# Side-chain changes in a nanobody directed at ribosomal protein mL49

A surface rich in carboxylates is hard to bind, because charged groups that lose their water need new partners. This site on large ribosomal subunit protein mL49 from Choanephora cucurbitarum poses that problem, mixing acidic residues with a few nonpolar ones across helices and loops. All structures and changes in binding described here are computed, not measured.

Target: MLRHIAQSTFQSTKRFYSTPAYTISRTTNKGLPVYSEYKNGNTRLLTIIRRIQGDSNALAKDLVNDFPEAVVQVKPTTKHVVIKGNHVNEIKEWLISKGF

Starting nanobody: QVQLQESGGGLVQPGGSLRLSCAASGTDSRIYSMGWYRQAPGKERELVASIDSRGGTVYAESVEGRFTISRDNVKNTLYLQMNSLKPEDTAMYYCRDFRHSSWGQGTQVTVSS

A model of the two together, with the target as the first chain:
Amino acid sequence: MLRHIAQSTFQSTKRFYSTPAYTISRTTNKGLPVYSEYKNGNTRLLTIIRRIQGDSNALAKDLVNDFPEAVVQVKPTTKHVVIKGNHVNEIKEWLISKGF
Amino acid sequence: QVQLQESGGGLVQPGGSLRLSCAASGTDSRIYSMGWYRQAPGKERELVASIDSRGGTVYAESVEGRFTISRDNVKNTLYLQMNSLKPEDTAMYYCRDFRHSSWGQGTQVTVSS
Repeated sequence: MLRHIAQSTFQSTKRFYSTPAYTISRTTNKGLPVYSEYKNGNTRLLTIIRRIQGDSNALAKDLVNDFPEAVVQVKPTTKHVVIKGNHVNEIKEWLISKGF
Repeated sequence: QVQLQESGGGLVQPGGSLRLSCAASGTDSRIYSMGWYRQAPGKERELVASIDSRGGTVYAESVEGRFTISRDNVKNTLYLQMNSLKPEDTAMYYCRDFRHSSWGQGTQVTVSS
């Protein structure tokens, strides 16, 4: 099973030699599906990772390991991963660093 | 909150080796997920290697087998061992802490015959 690296700093094809616990599908514009969202009349900022295949809880655990002060939840119905605050740029670069 | 200082660059012949260091300091200087990037003149900054908090590593295909990323959690220092250097490895090299969107000033690596 093979996985290609993201394009913003794309170098060569990266390969996963085993099935990872989760993968992230890029959008049709080749962007990473990481968005900010305001809640409750713009008083709460969230960062949301969408288009997750596989184990969203494994992604959340990896986030907490690498961002120990992050407040992370997995939405039970959509399996999106939600992080408190606006961290879109940091999360995108982190996903690239993981090979997505 | 974290300050990164790259060092160890220089001028080297093709086939040579260099070891880059990135020292983390400041009020939250512990290192977790870190990466090395490089930027050659007229080109975009590109990821070279990364290491996560559990020691997992990812390498660009162009450097795999020649470069090794490592870390020292006691010294809060990230390393890049660069072997079998080629002229195309010439670039400014930067380290990055993925918890923050900041960059250091970089260290220049020049490989010329």

Numbering runs sequentially along each chain, without an antibody scheme. Each trial changes the reference, the best binder so far, which is initially the starting nanobody.

## Trial 1: S to Y at position 50, S to T at position 53

Should the binder carry Y50 and T53, its predicted affinity falls steeply. In the reference's CDR2, S50 hydrogen-bonds to the backbone of target S97, and S53 to target N65 and D66. The variant has no reliable pose. Larger side chains may crowd these contacts, although neither change is tested alone.

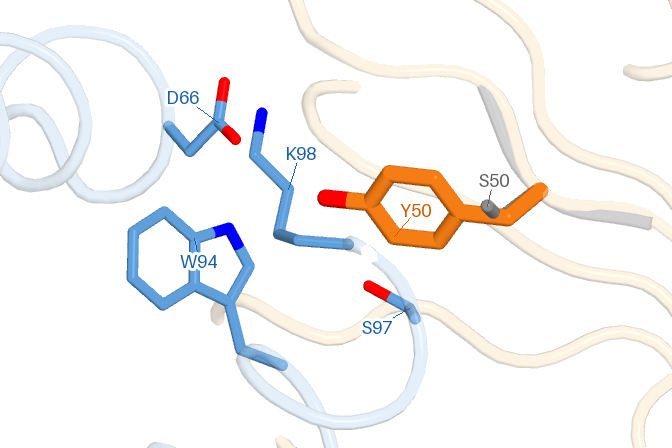
Binder S50 (old, gray) and Y50 (new, orange) are overlaid on the reference pose beside target D66, W94, S97 and K98 (blue). Only one of the repeated predictions is pictured each time, with dashes for its possible hydrogen bonds; the text follows the consensus of the predictions, so the two can differ.

## Trial 2: D to F at position 28, F to T at position 98

With F28 and T98, modelled binding worsens greatly, and the binder cannot be placed with confidence. The CDR1 change removes a negative charge near target E69, while the CDR3 change removes a ring resting on target E93, W94 and S97. Losing that ring plausibly outweighs any relief from repulsion.

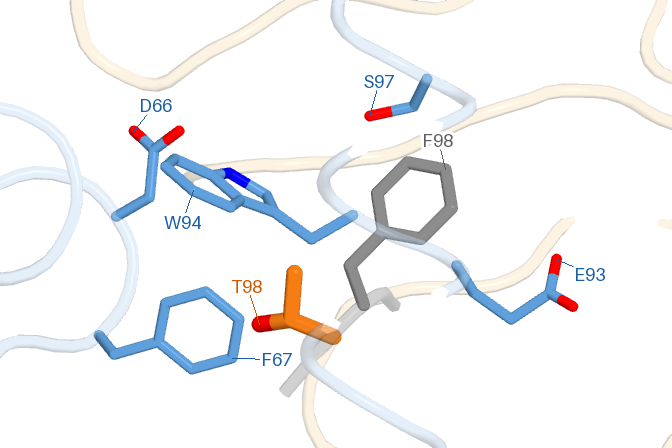
Binder T98 replaces F98, overlaid on the reference pose near target E93, W94 and S97.

## Trial 3: D to S at position 52, Y to H at position 59

The S52 and H59 variant far underperforms the reference in predicted binding. Binder D52 forms a salt bridge with target K98, which serine only grazes. The pose moves, and binder S53 loses its bond to target N65. New hydrogen bonds, including one between the backbones of binder H59 and target T13, apparently do not compensate.

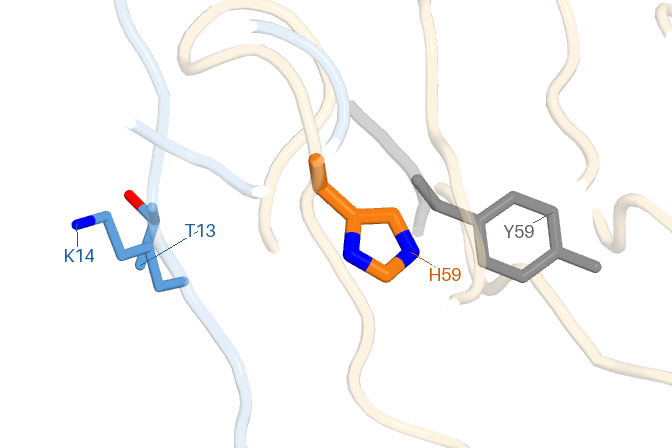
Binder H59 replaces Y59 near target T13 and K14.

## Trial 4: R to N at position 99

Should the binder carry N99, its computed affinity drops sharply. In CDR3, R99 lies against target F67, whereas asparagine only skims target D66, F67 and P68 in a shifted pose. It seems too short to cover this patch.

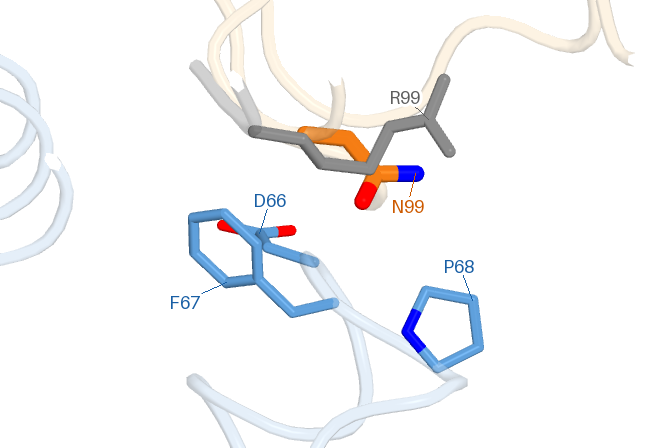
Binder N99 replaces R99 near target D66, F67 and P68.

## Trial 5: R to N at position 54

The predicted consequence of N54 is much weaker binding, with no dependable pose. In CDR2, R54 only brushes target N65, so its contacts do not explain the loss.

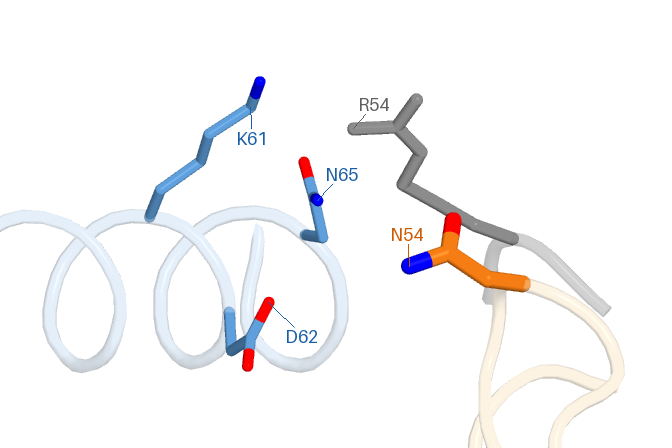
Binder N54 replaces R54 near target K61, D62 and N65.

## Trial 6: R to K at position 96, R to S at position 99

The K96 and S99 variant underperforms the reference in modelled binding. Lysine keeps this CDR3 position against target E93 but lacks the salt bridge of R96, suggesting that charge alone is insufficient. As the pose shifts, position 99 trades packing against target F67 for a hydrogen bond to the backbone of target D66.

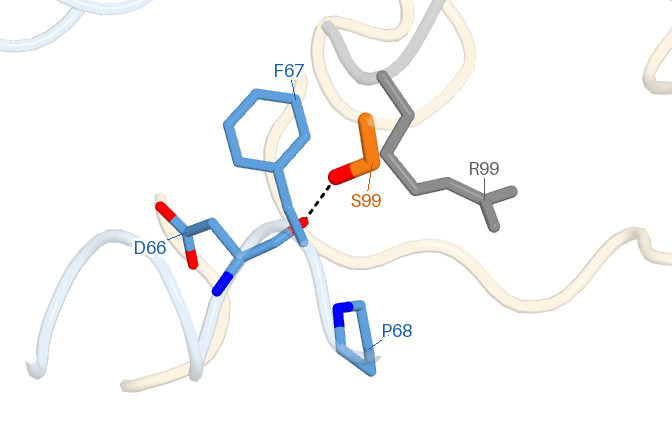
Binder S99 replaces R99 near target D66, F67 and P68.

## Trial 7: R to E at position 96, S to G at position 101

Should the binder carry E96 and G101, its expected affinity falls far, and no trustworthy pose emerges. Glutamate would confront target E93 with a like charge in place of a salt bridge. Glycine removes the CDR3 hydroxyl that bonds to target E90.

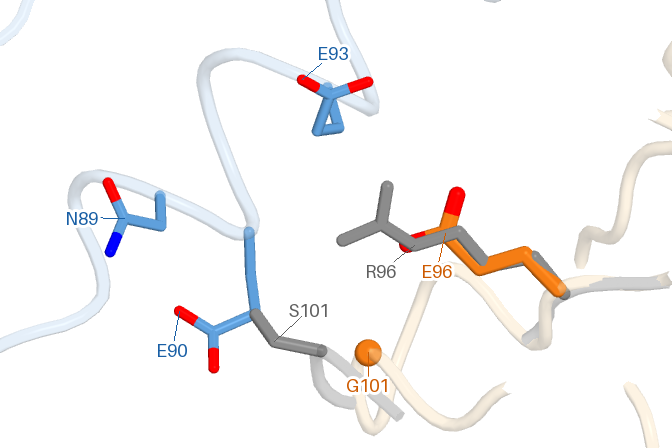
Binder E96 and G101 replace R96 and S101, overlaid on the reference pose near target N89, E90 and E93.

## Trial 8: R to I at position 96

With I96 alone, predicted binding worsens greatly and the pose becomes uncertain. Isoleucine cannot pair with the carboxylate of target E93. This single change supports the inference that R96 anchors the binder.

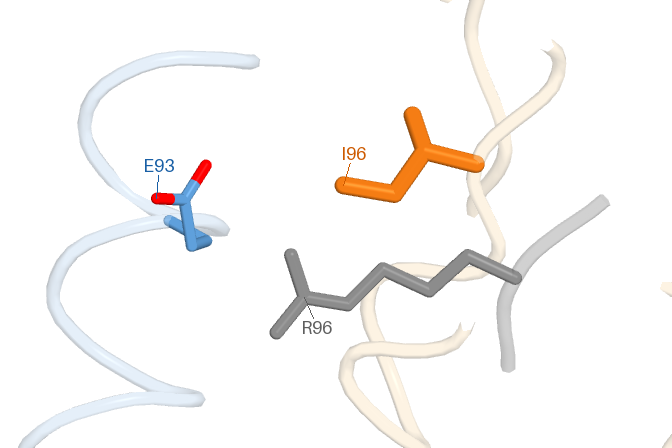
Binder I96 replaces R96 near target E93.

## Trial 9: V to N at position 58, R to Y at position 99

The N58 and Y99 variant outperforms the reference in predicted binding, and both changes are carried forward. In CDR2, V58 rests on target K14 and K98; asparagine keeps the K98 contact and adds a hydrogen bond to the backbone of target S97. Tyrosine extends the packing at position 99 from target F67 to P68. The pose also shifts, taking binder D28 away from target E69. Either change could contribute.

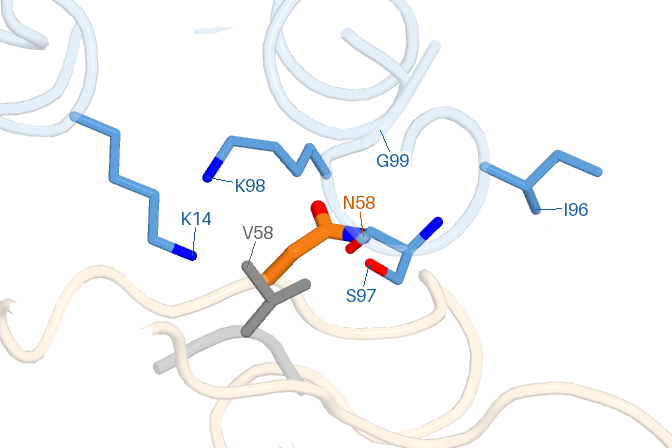
Binder N58 replaces V58 near target K14, S97 and K98.

## Trial 10: N to P at position 58, F to V at position 98

Should the binder carry P58 and V98, its modelled affinity falls steeply, with no reliable pose. Proline lacks the amide that bonds to target S97 and constrains the backbone. Valine probably cannot span target E93 and S97 as the ring does.

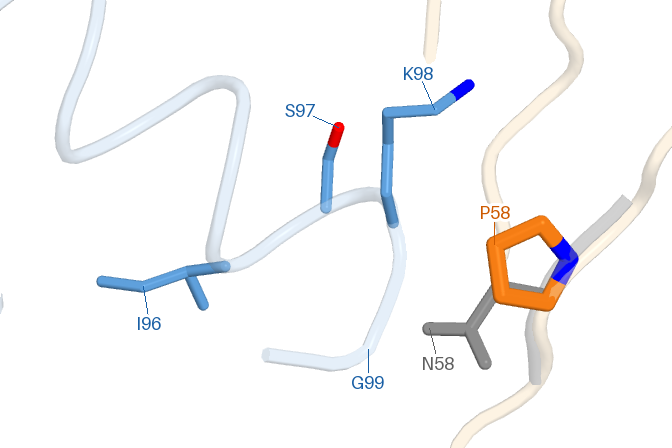
Binder P58 replaces N58, overlaid on the reference pose near target S97 and K98.

## Trial 11: D to A at position 52, S to E at position 53

The computed consequence of A52 and E53 is far weaker binding and an unresolved pose. Alanine forfeits the salt bridge to target K98. Glutamate replaces a small hydrogen-bond donor with a negative charge that target D66 probably repels.

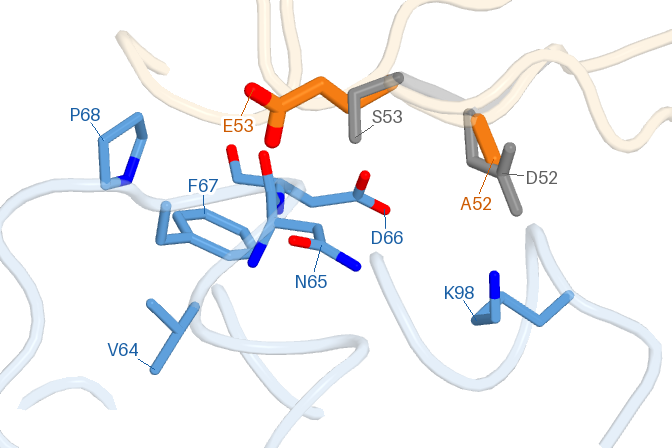
Binder A52 and E53 replace D52 and S53, overlaid on the reference pose near target N65, D66 and K98.

## Trial 12: S to A at position 33

The A33 variant surpasses the reference in predicted binding and takes its place. Both serine and alanine at this CDR1 position sit against target D66, and binder R54 loses a salt bridge to target D62, so the contacts do not explain the gain. A methyl group may simply be cheaper to bury than an unpaired hydroxyl.

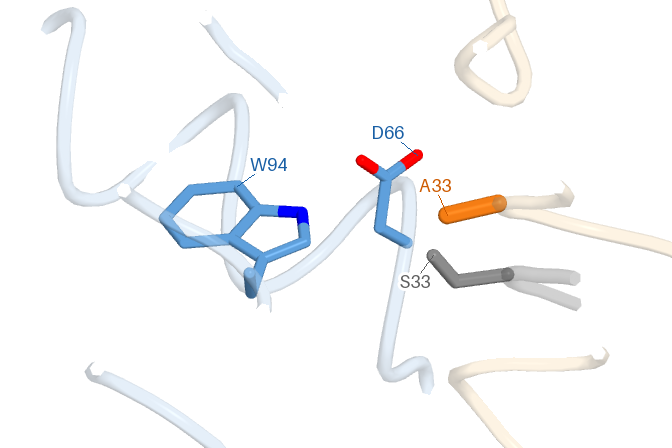
Binder A33 replaces S33 near target D66 and W94.

## Trial 13: N to G at position 58, Y to R at position 99

Should the binder carry G58 and R99, its predicted affinity falls. Glycine gives up the contacts with target S97 and K98, and arginine retains target F67 but not P68. In the shifted pose, binder R96 loses its salt bridge and binder D28 again approaches target E69.

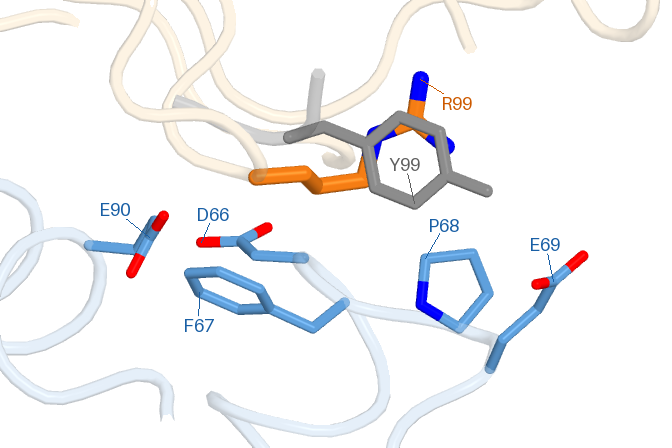
Binder R99 replaces Y99 near target F67, P68 and E69.

## Trial 14: N to T at position 58, Y to R at position 99

With T58 and R99, modelled binding worsens. Threonine preserves the hydrogen bond to target S97 and the packing against target K98, while arginine again misses target P68. This points toward position 99, although the pose also moves.

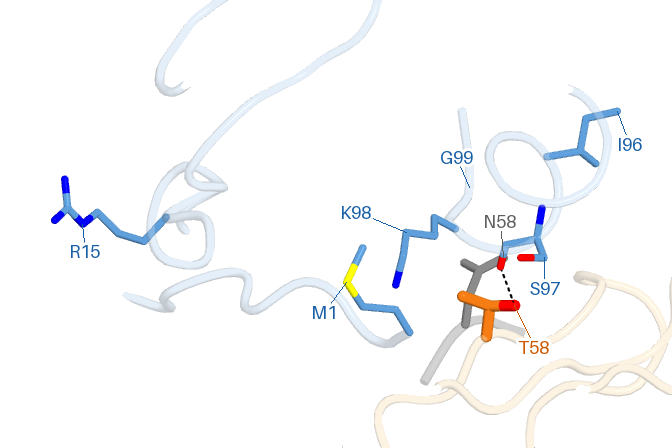
Binder T58 replaces N58 near target S97 and K98.

## Trial 15: R to G at position 54, F to Y at position 98

The G54 and Y98 variant outperforms the reference in computed binding, and both changes are kept. Glycine makes no stable contact but removes a positive charge near target K61, and binder S53 takes over the packing against target N65. Y98 covers target E93 and S97 as phenylalanine does, while framework Y37 loses its hydrogen bond to target E93. Reduced repulsion may help, but neither change is isolated.

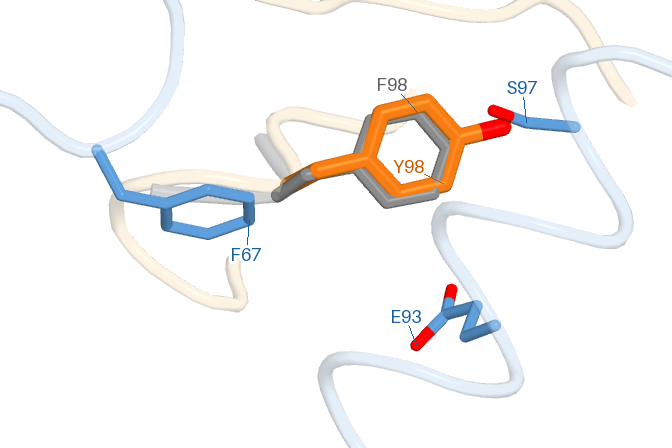
Binder Y98 replaces F98 near target F67, E93 and S97.

## Trial 16: Y to R at position 99

Should the binder carry R99 as its only change, its expected affinity declines. Arginine here touches both target F67 and P68, and replaces tyrosine's hydrogen bond to target E69 with a salt bridge. However, binder D28 also returns near E69. That repulsion, or a flexible chain fitting less well than a ring, may outweigh the new ion pair.

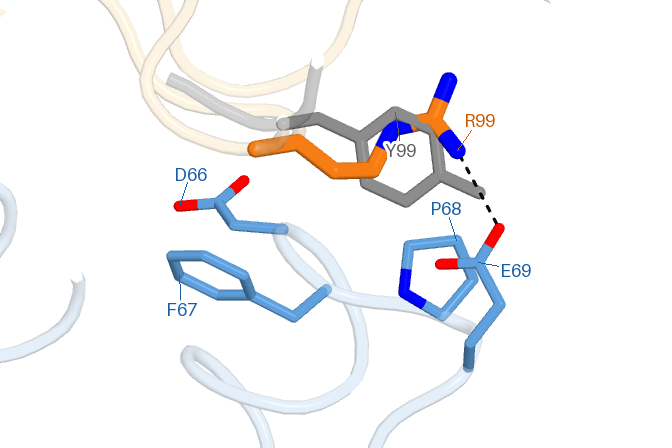
Binder R99 replaces Y99 beside target D66, F67, P68 and E69.

## Trial 17: S to H at position 53, Y to S at position 98

The predicted consequence of H53 and S98 is a large loss of binding, with no dependable pose. Histidine may be too bulky for serine's place against target N65 and D66, while S98 removes the ring covering target E93 and S97.

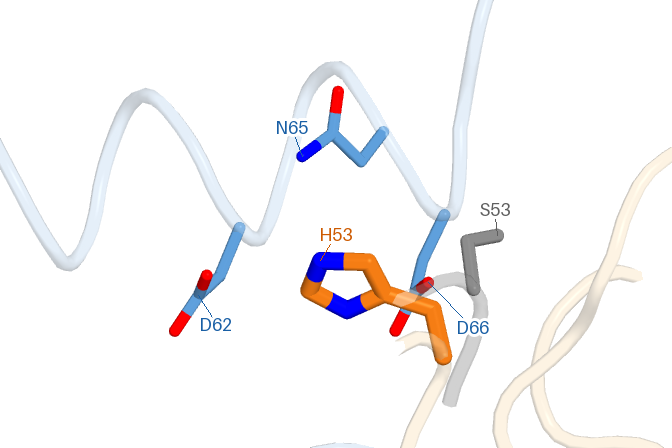
Binder H53 replaces S53 near target D62, N65 and D66.

## Trial 18: S to N at position 53, Y to N at position 99

The N53 and N99 variant trails the reference in modelled binding. Position 53 still bonds to target N65 and, through its own backbone, to target D66, but loses its side-chain bond to D66. Position 99 keeps target F67 while losing P68 and E69. Both losses may matter.

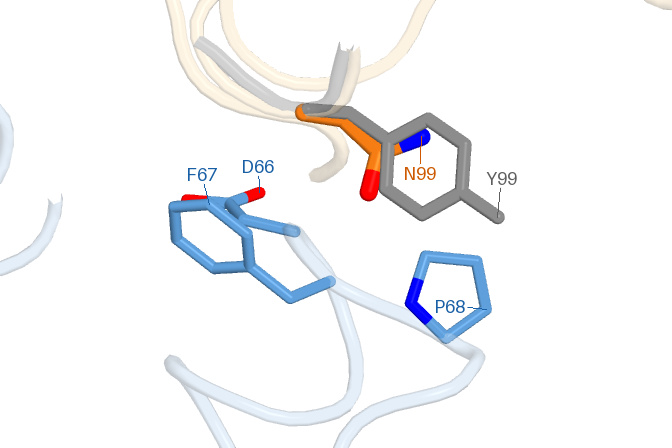
Binder N99 replaces Y99 near target D66, F67 and P68, with the reference overlaid on the variant's pose.

## Trial 19: A to K at position 33, N to T at position 58

Should the binder carry K33 and T58, its predicted affinity drops sharply and its placement becomes uncertain. Threonine maintains the contacts with target S97 and K98 in trial 14, making lysine the likelier cause. Despite its complementary charge, it may not fit where alanine meets target D66.

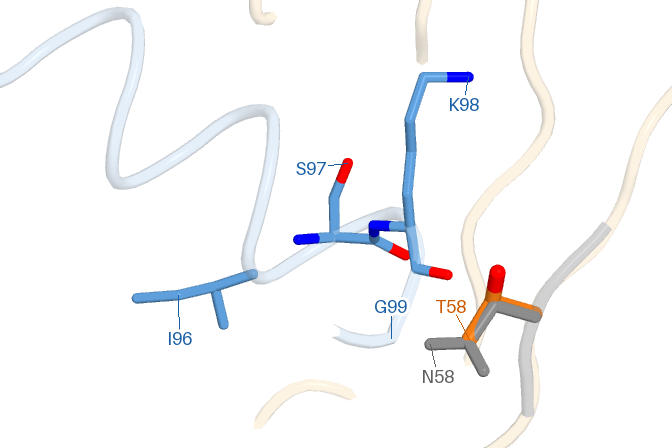
Binder T58 replaces N58, overlaid on the reference pose near target S97 and K98.

## What the predictions favor

The best design is that of trial 15, which differs from the start by A33, G54, N58, Y98 and Y99. Its predicted binding is far better than the starting nanobody's, and its interface is modelled with confidence.

Final nanobody: QVQLQESGGGLVQPGGSLRLSCAASGTDSRIYAMGWYRQAPGKERELVASIDSGGGTNYAESVEGRFTISRDNVKNTLYLQMNSLKPEDTAMYYCRDYYHSSWGQGTQVTVSS

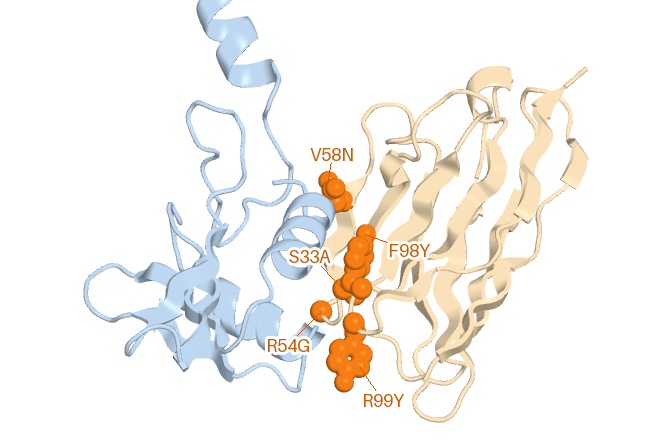
The final complex shows the target in pale blue and the binder in pale orange, with side chains that differ from the start as orange spheres.

In CDR3, the predictions favor arginine at position 96 to pair with target E93, an aromatic ring at 98 over target E93 and S97, and tyrosine at 99 to cover target F67 and P68 while bonding to E69. In CDR2, they favor compact polar residues: S50 and N58 bonding to the backbone of target S97, D52 pairing with target K98, and S53 bonding to target N65 and D66. The preferences at these CDR2 positions and at 98 rest on paired changes and are less certain. Alanine suits position 33, while binder Y32 and L47 supply packing that no trial tests.

The predictions disfavor variants with added bulk at positions 33, 50 or 53, no ring at 98, a short side chain at 99, or a replacement for R96, even lysine. Position 54 needs caution, since glycine is accepted alongside Y98 but asparagine fares badly in the starting design. On this acidic surface, positive charge appears to help only where its geometry fits.